Mutations in an antibody Fv against a Tail Collar domain protein

The binder covered a helical stretch and neighbouring loops on the Tail Collar domain protein from Pseudomonadota, a surface that mixed nonpolar side chains with polar groups. All structures and outcomes came from prediction, and no binding was measured.

Target sequence: MDPILGMIALFSFPFQMEGWAPCDGRLLPIMQYQALYSLMGTTYGGDGQSTFGIPKMAAPAQGMSYQIALNGVYPQRA

Starting Fv: VH: QVQLQQSGPELVRPGVSVKISCKGSGYTFTKFAIHWVKQSHAESLEWIGVIFPLVGRTNYNQKFKDKATMTVDISSSTAYLELARLTSEDSAIYYCARSPLTRPPMDYWGQGTLVTVSS VL: DIVMTQTPKFLLVSAGDKVTITCKASQSISNYLTWYQQKPGQSPKLLIYYASKRHTGVPDRFTGSGYGTDFTFTISTVQAEDLAVYFCQQTSQYPYTFGGGTKVEIK

Folding the sequences together gives this model.
């Protein structure tokens, strides 16, 4: 089951999944993640020329992680 | 067959605005970026900016930030470029082109729209 | 802004000749370099992306190479139909700047 691009989900483990990133506020390069950038822009930081940011979200319990899908099905409007 | 059909030539006076259209067909409009490019002469291409139709997010070349406004109408699969307060230096051919969201090259281009600003 | 310096500005060649065009970026753009062909009276047409990958339907005589700042585009045996202006473009960061173009004419 493919995620929707930019989906944020809570996982019951702390390690980073392939194709996901922890929601730790890091900056991502636009050239590698253009589709995600097209949805989020610089809402969560970055310079908007080469980088953009992802949300920073503290996990609700030790051993858990919020992660954002870096790849996936591009959303459509209803 | 992917097609980008642009509006026809514009002959306008200085100080006026013009709005160019670019209608996409043969593909899912919201799954591709639309770029605008200015060609002042045969050996001069300038990137104006990009618009991402799903959200309407834009990135402008700073040179064109106060000159150009990019918009889209998803329901008609049409992108627009508005050029404000035209001068003779704005006389050019303006192209729209699409690019995949997974890689940057502009793979299909419109036929171009000639804008002529009379003195 | 990343400046793309494209040379030469003009080439006059005979059919069957090898054409070589270079682009130099003012800073590293990795392999995010694209080559376009614009025939007289037409829109630009994508030839090569990621420095060396041929777009679908582009003949084998068109090749590209390079990484970082120095990039080369080659037509191995030029044909009369290759009369055009050729442009490079970097897509590593906004704004996506073009080279100054190379006009290729066939005598």

Numbering ran sequentially along each chain, not by an antibody scheme. Residues marked heavy or light belong to the binder, and all others to the target.

1. The first mutant combined V to T at heavy position 55 with P to S at heavy position 100. The valine had touched L39, and the proline backbone had hydrogen-bonded to Q34. The predicted verdict was a large gain, and both were kept. Heavy T55 retained L39 and bonded to the S38 backbone, while heavy S100 only grazed Q34. Heavy R57 gained a bond to T43 and light Y94 another to Q49, but heavy L101 lost its bond to Q34. This mutant alone could not apportion the credit.

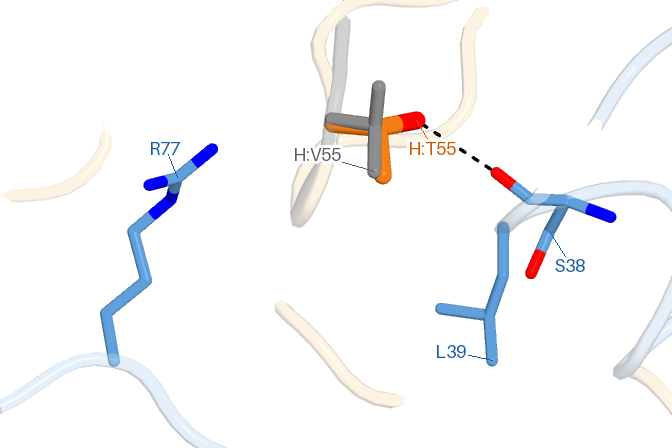
Heavy V55T near S38, L39 and R77, with the old side chain gray, the new one orange and target residues blue. The close-ups each come from a single predicted structure, whose polar contacts are dashed; the text follows the consensus of the predictions, so the two can differ.

2. L to R at heavy position 101 replaced a leucine that lay against A35 and Y74 and shared a backbone bond with A35. Predicted binding dropped sharply. The mutant could not be placed reliably, perhaps because a long, charged side chain suited this nonpolar spot poorly.

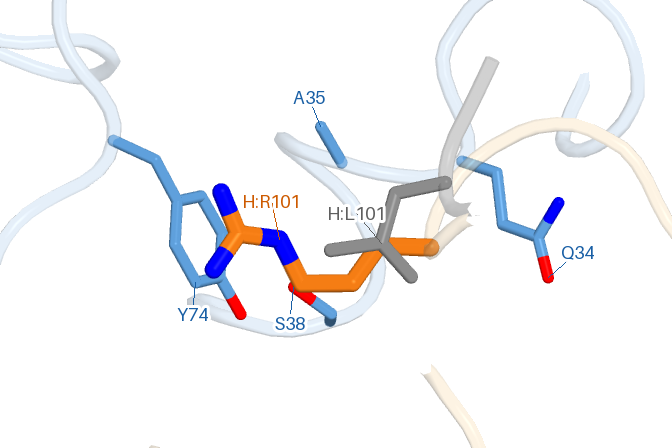
Heavy L101R, laid onto the earlier design's pose, near Q34, A35, S38 and Y74.

3. Y to F at light position 94 altered a ring that touched I30, Y37 and Q49, with backbone bonding to Q49. Modelled binding came out stronger than for the best design so far, and the mutation was kept. The phenylalanine added M31 to these contacts, although heavy F52 lost Q34. A ring without a hydroxyl probably sat better beside the nonpolar I30 and M31.

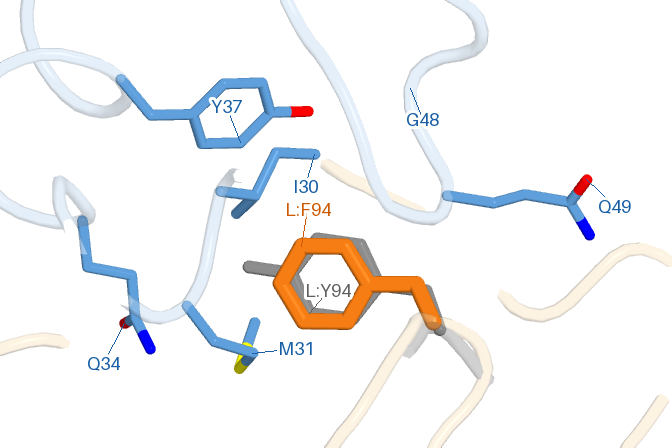
Light Y94F near I30, M31, Q34, Y37, G48 and Q49.

4. T to V at heavy position 55 reverted the threonine that touched L39 and bonded to the S38 backbone. It shifted predicted binding very unfavorably. Valine held only L39. Heavy R57 lost its T43 bond and its packing against L39, which its new S38 backbone bond and heavy F52's return to Q34 did not offset. Since valine and threonine are similar in shape, the hydroxyl probably mattered.

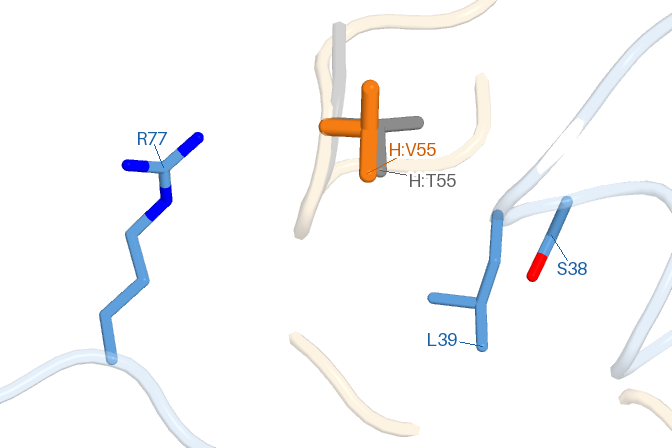
Heavy T55V near S38, L39 and R77.

5. F to L at light position 94 removed the ring lying against I30, M31, Y37 and Q49. The computed result was a large loss. Leucine kept only the backbone bond to Q49, and light Q93 lost S50. Nonpolar character was apparently insufficient without the ring's broad face.

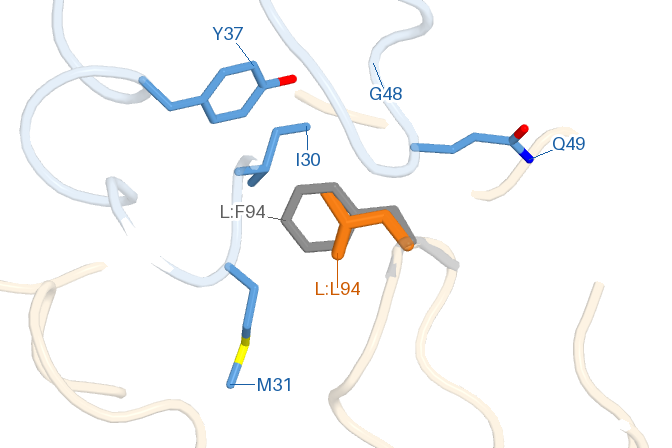
Light F94L near I30, M31, Y37, G48 and Q49.

6. R to K at heavy position 57 was paired with N to S at heavy position 59. The arginine had lain along L39, M40 and G41, bonding to T43 and the L39 backbone; the asparagine had bonded to Y37 and the G48 backbone. Predicted binding stayed about level, and neither was adopted. Lysine kept the packing without the bonds, and serine bonded only to Y37. Heavy F52 gained Q34 and heavy L54 lost Q76. The missing bonds seemed to contribute little.

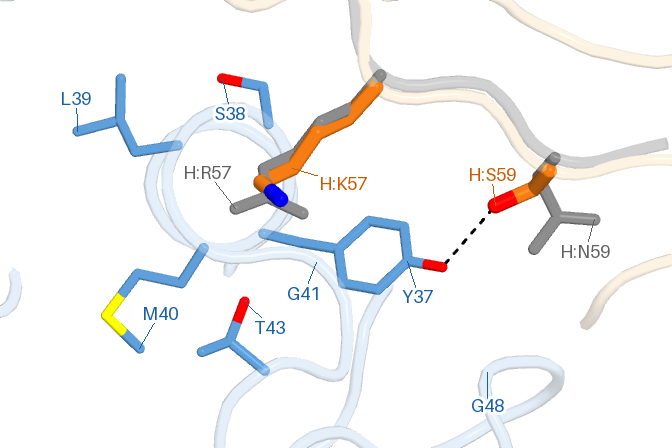
Heavy R57K and N59S near Y37, S38, L39, M40, G41, T43 and G48.

7. L to N at heavy position 54 accompanied L to M at heavy position 101. The first leucine had touched Y74, P75 and Q76, with a backbone bond to R77; the second had touched A35 and Y74. Modelled binding came out far weaker than for the best design so far. Asparagine kept Y74 and added bonds to the P75 and R77 backbones, but lost packing against P75 and Q76. Methionine touched A35 and S38, losing Y74 and the A35 backbone bond. Either change could have been responsible.

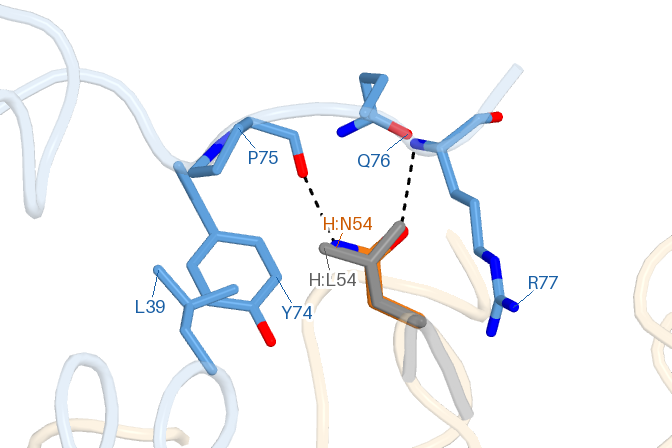
Heavy L54N near L39, Y74, P75, Q76 and R77.

8. L to V at heavy position 54 shortened the side chain spanning Y74, P75 and Q76. It shifted predicted binding unfavorably. Valine kept Y74 and the R77 bond, while heavy R57 stopped packing against L39. Leucine's reach across the loop probably counted.

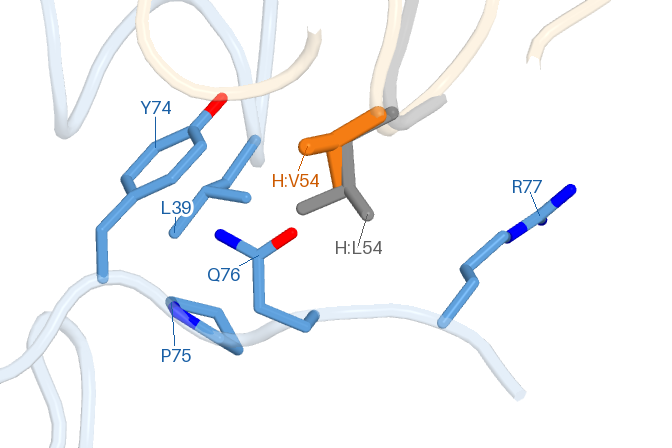
Heavy L54V near L39, Y74, P75, Q76 and R77.

9. L to I at heavy position 54 came with L to V at heavy position 101, replacing the leucines against Y74 to Q76 and against A35 and Y74, respectively. The predicted verdict was a loss. Isoleucine touched L39, Y74, Q76 and R77 but missed P75, valine preserved its predecessor's contacts, and heavy F52 gained Q34. Branching near the backbone may have fitted less well at either site.

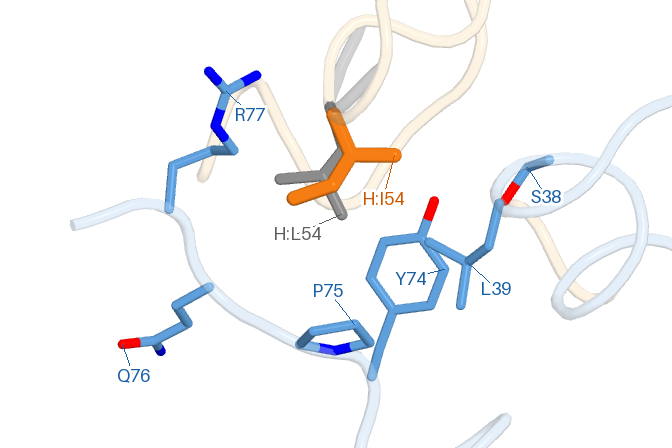
Heavy L54I near S38, L39, Y74, P75, Q76 and R77.

10. L to T at heavy position 54 was combined with S to T at heavy position 100. The leucine had covered Y74 to Q76, and the serine had grazed Q34. Computed binding fell steeply. Heavy T54 touched Y74 and R77 but not P75 or Q76, while heavy T100 remained marginal. Heavy R57 lost packing against L39 and heavy F52 gained Q34. Reduced loop coverage was a plausible cause, though it was not isolated.

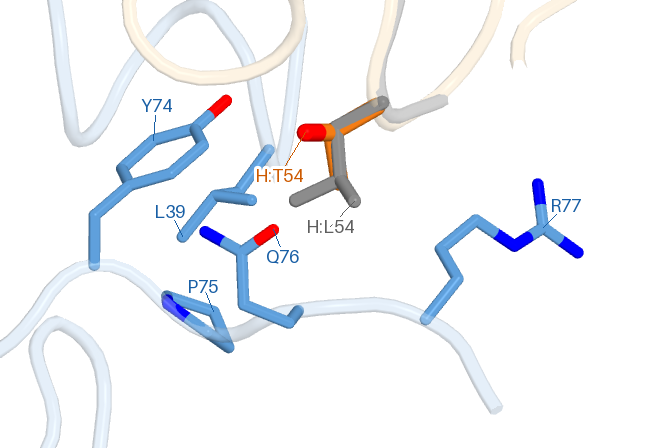
Heavy L54T near L39, Y74, P75, Q76 and R77.

11. F to T at light position 94 exchanged the ring against I30, M31, Y37 and Q49 for a small polar group. Predicted binding came out much weaker than for the best design so far. No dependable pose emerged; threonine presumably could not cover the patch.

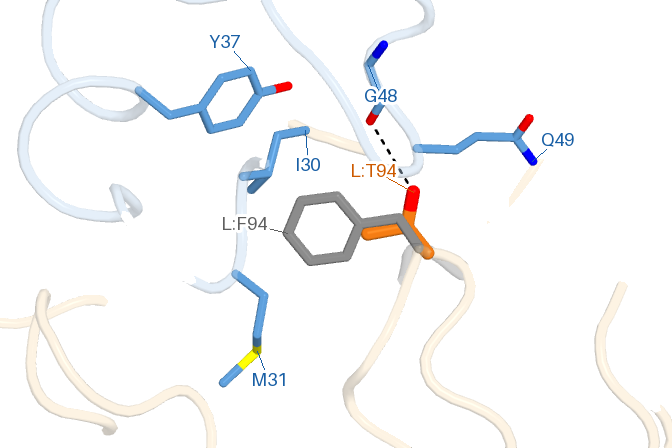
Light F94T near I30, M31, Y37, G48 and Q49.

12. N to E at heavy position 59 was joined by L to Y at heavy position 101. The asparagine had bonded to Y37 and G48, and the leucine had touched A35 and Y74. The pair shifted modelled binding very unfavorably. The arrangement of the complex was uncertain, so added charge and added bulk both remained possible causes.

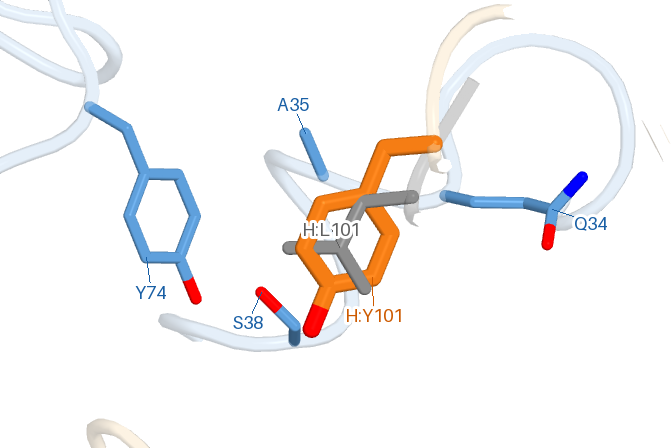
Heavy L101Y near Q34, A35, S38 and Y74.

13. R to K at heavy position 57, now alone, replaced the arginine that ran along L39 to G41 and bonded to L39 and T43. The predicted effect was about neutral, and arginine stayed. Lysine preserved the packing without either bond, suggesting that those bonds were dispensable.

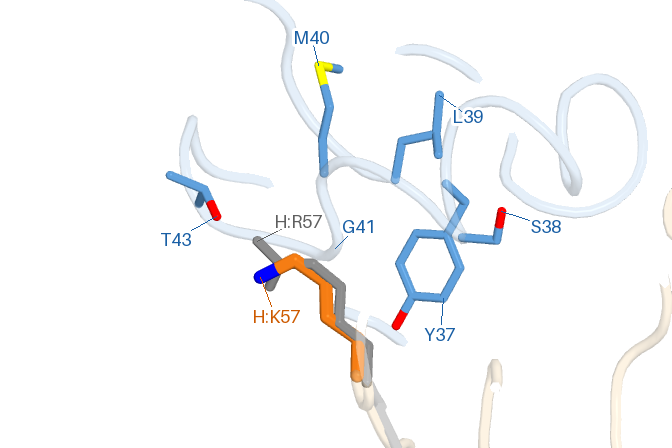
Heavy R57K near Y37, S38, L39, M40, G41 and T43.

14. F to W at light position 94 enlarged the ring against I30, M31, Y37 and Q49. Predicted binding dropped. Tryptophan kept I30, M31 and Y37 but lost Q49, including the backbone bond. Light Y32 lost M31 and light Q93 lost S50, as though the larger ring had displaced its neighbours.

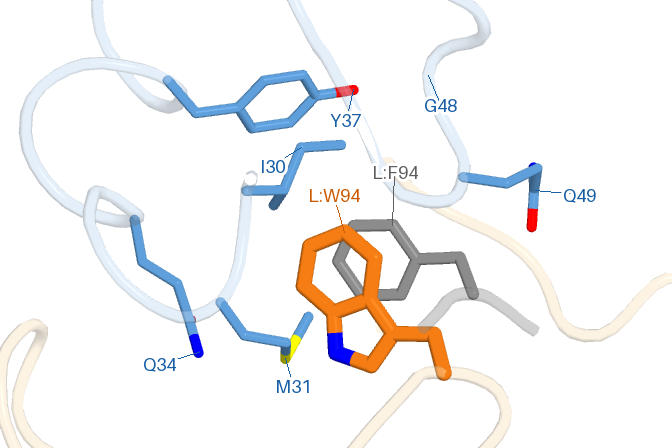
Light F94W near I30, M31, Q34, Y37, G48 and Q49.

15. F to V at heavy position 52 removed a ring resting on Y37 and S38. Computed binding came out far weaker than for the best design so far. The mutant had no trustworthy placement, but valine was probably too small to cover this part of the helix.

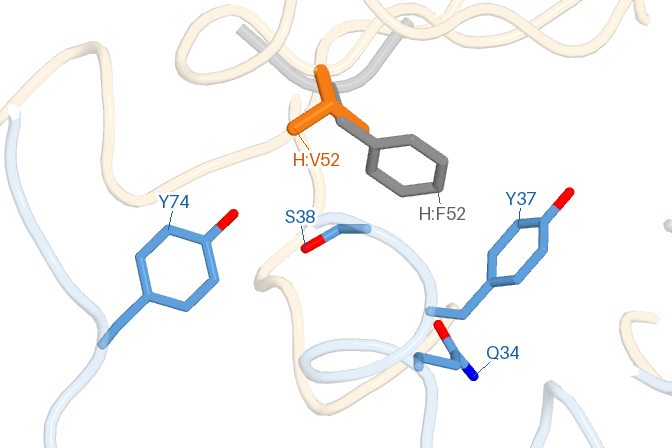
Heavy F52V near Q34, Y37, S38 and Y74.

16. K to R at heavy position 31 changed a lysine that only brushed Y74 and Q76. It shifted predicted binding favorably and was kept. Arginine merely grazed Y74, so the contacts did not explain the gain.

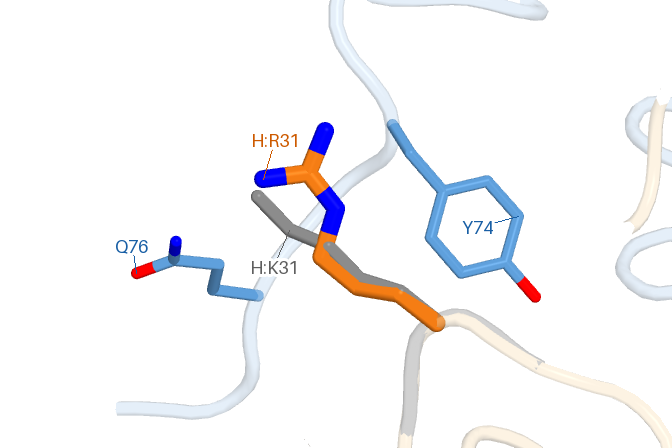
Heavy K31R near Y74 and Q76.

17. R to I at heavy position 57 was paired with Y to F at light position 96. The arginine had lain along L39 to G41, bonding to L39 and T43, and the tyrosine had touched M31. The predicted verdict was about neutral, and neither was adopted. Isoleucine kept the packing without the bonds, and phenylalanine kept M31. Barring offsetting effects, neither the charge nor the hydroxyl seemed necessary.

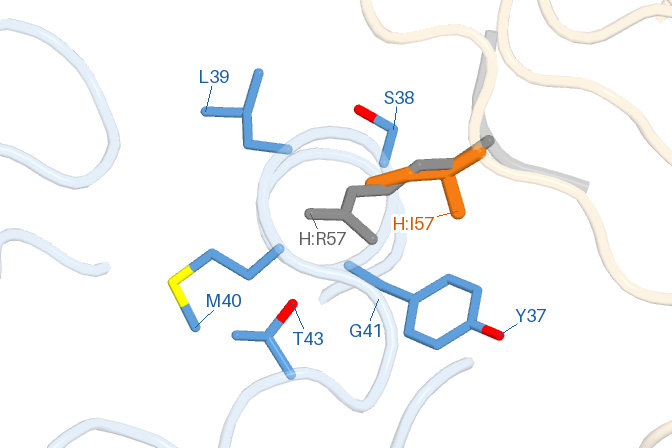
Heavy R57I near Y37, S38, L39, M40, G41 and T43.

The best design overall was mutant 16, carrying heavy K31R, V55T and P100S with light Y94F. It had a confidently modelled interface and was predicted to bind far better than the start.

Final Fv: VH: QVQLQQSGPELVRPGVSVKISCKGSGYTFTRFAIHWVKQSHAESLEWIGVIFPLTGRTNYNQKFKDKATMTVDISSSTAYLELARLTSEDSAIYYCARSSLTRPPMDYWGQGTLVTVSS VL: DIVMTQTPKFLLVSAGDKVTITCKASQSISNYLTWYQQKPGQSPKLLIYYASKRHTGVPDRFTGSGYGTDFTFTISTVQAEDLAVYFCQQTSQFPYTFGGGTKVEIK

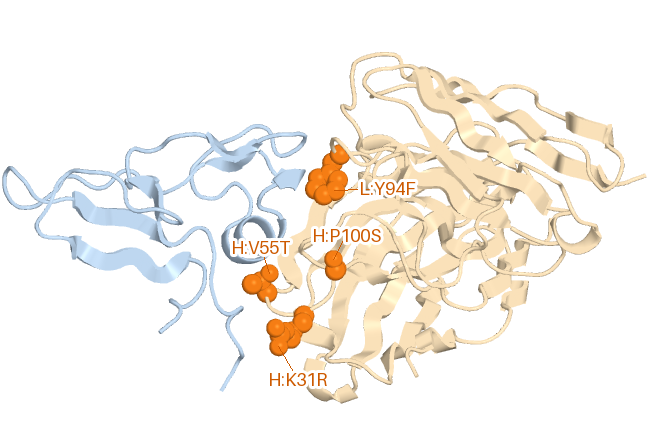
The final complex, with the target pale blue, the binder pale orange and side chains that differ from the start as orange spheres.

For this target, the predictions favored phenylalanine at light 94, against I30, M31 and Y37, and at heavy 52, against Y37 and S38. They favored threonine at heavy 55, bonding to the S38 backbone, and leucine at heavy 54 and 101, covering the Y74 to Q76 loop and the A35 and Y74 patch. Arginine was preferred to lysine at heavy 31 for reasons unknown. Heavy 57 tolerated other side chains that lay along L39 to G41, and heavy 59 accepted serine in a paired mutant that kept the Y37 bond. The changes to avoid, by these predictions, were shrinking either phenylalanine, enlarging light 94, removing the hydroxyl at heavy 55, shortening heavy 54 and placing arginine at heavy 101.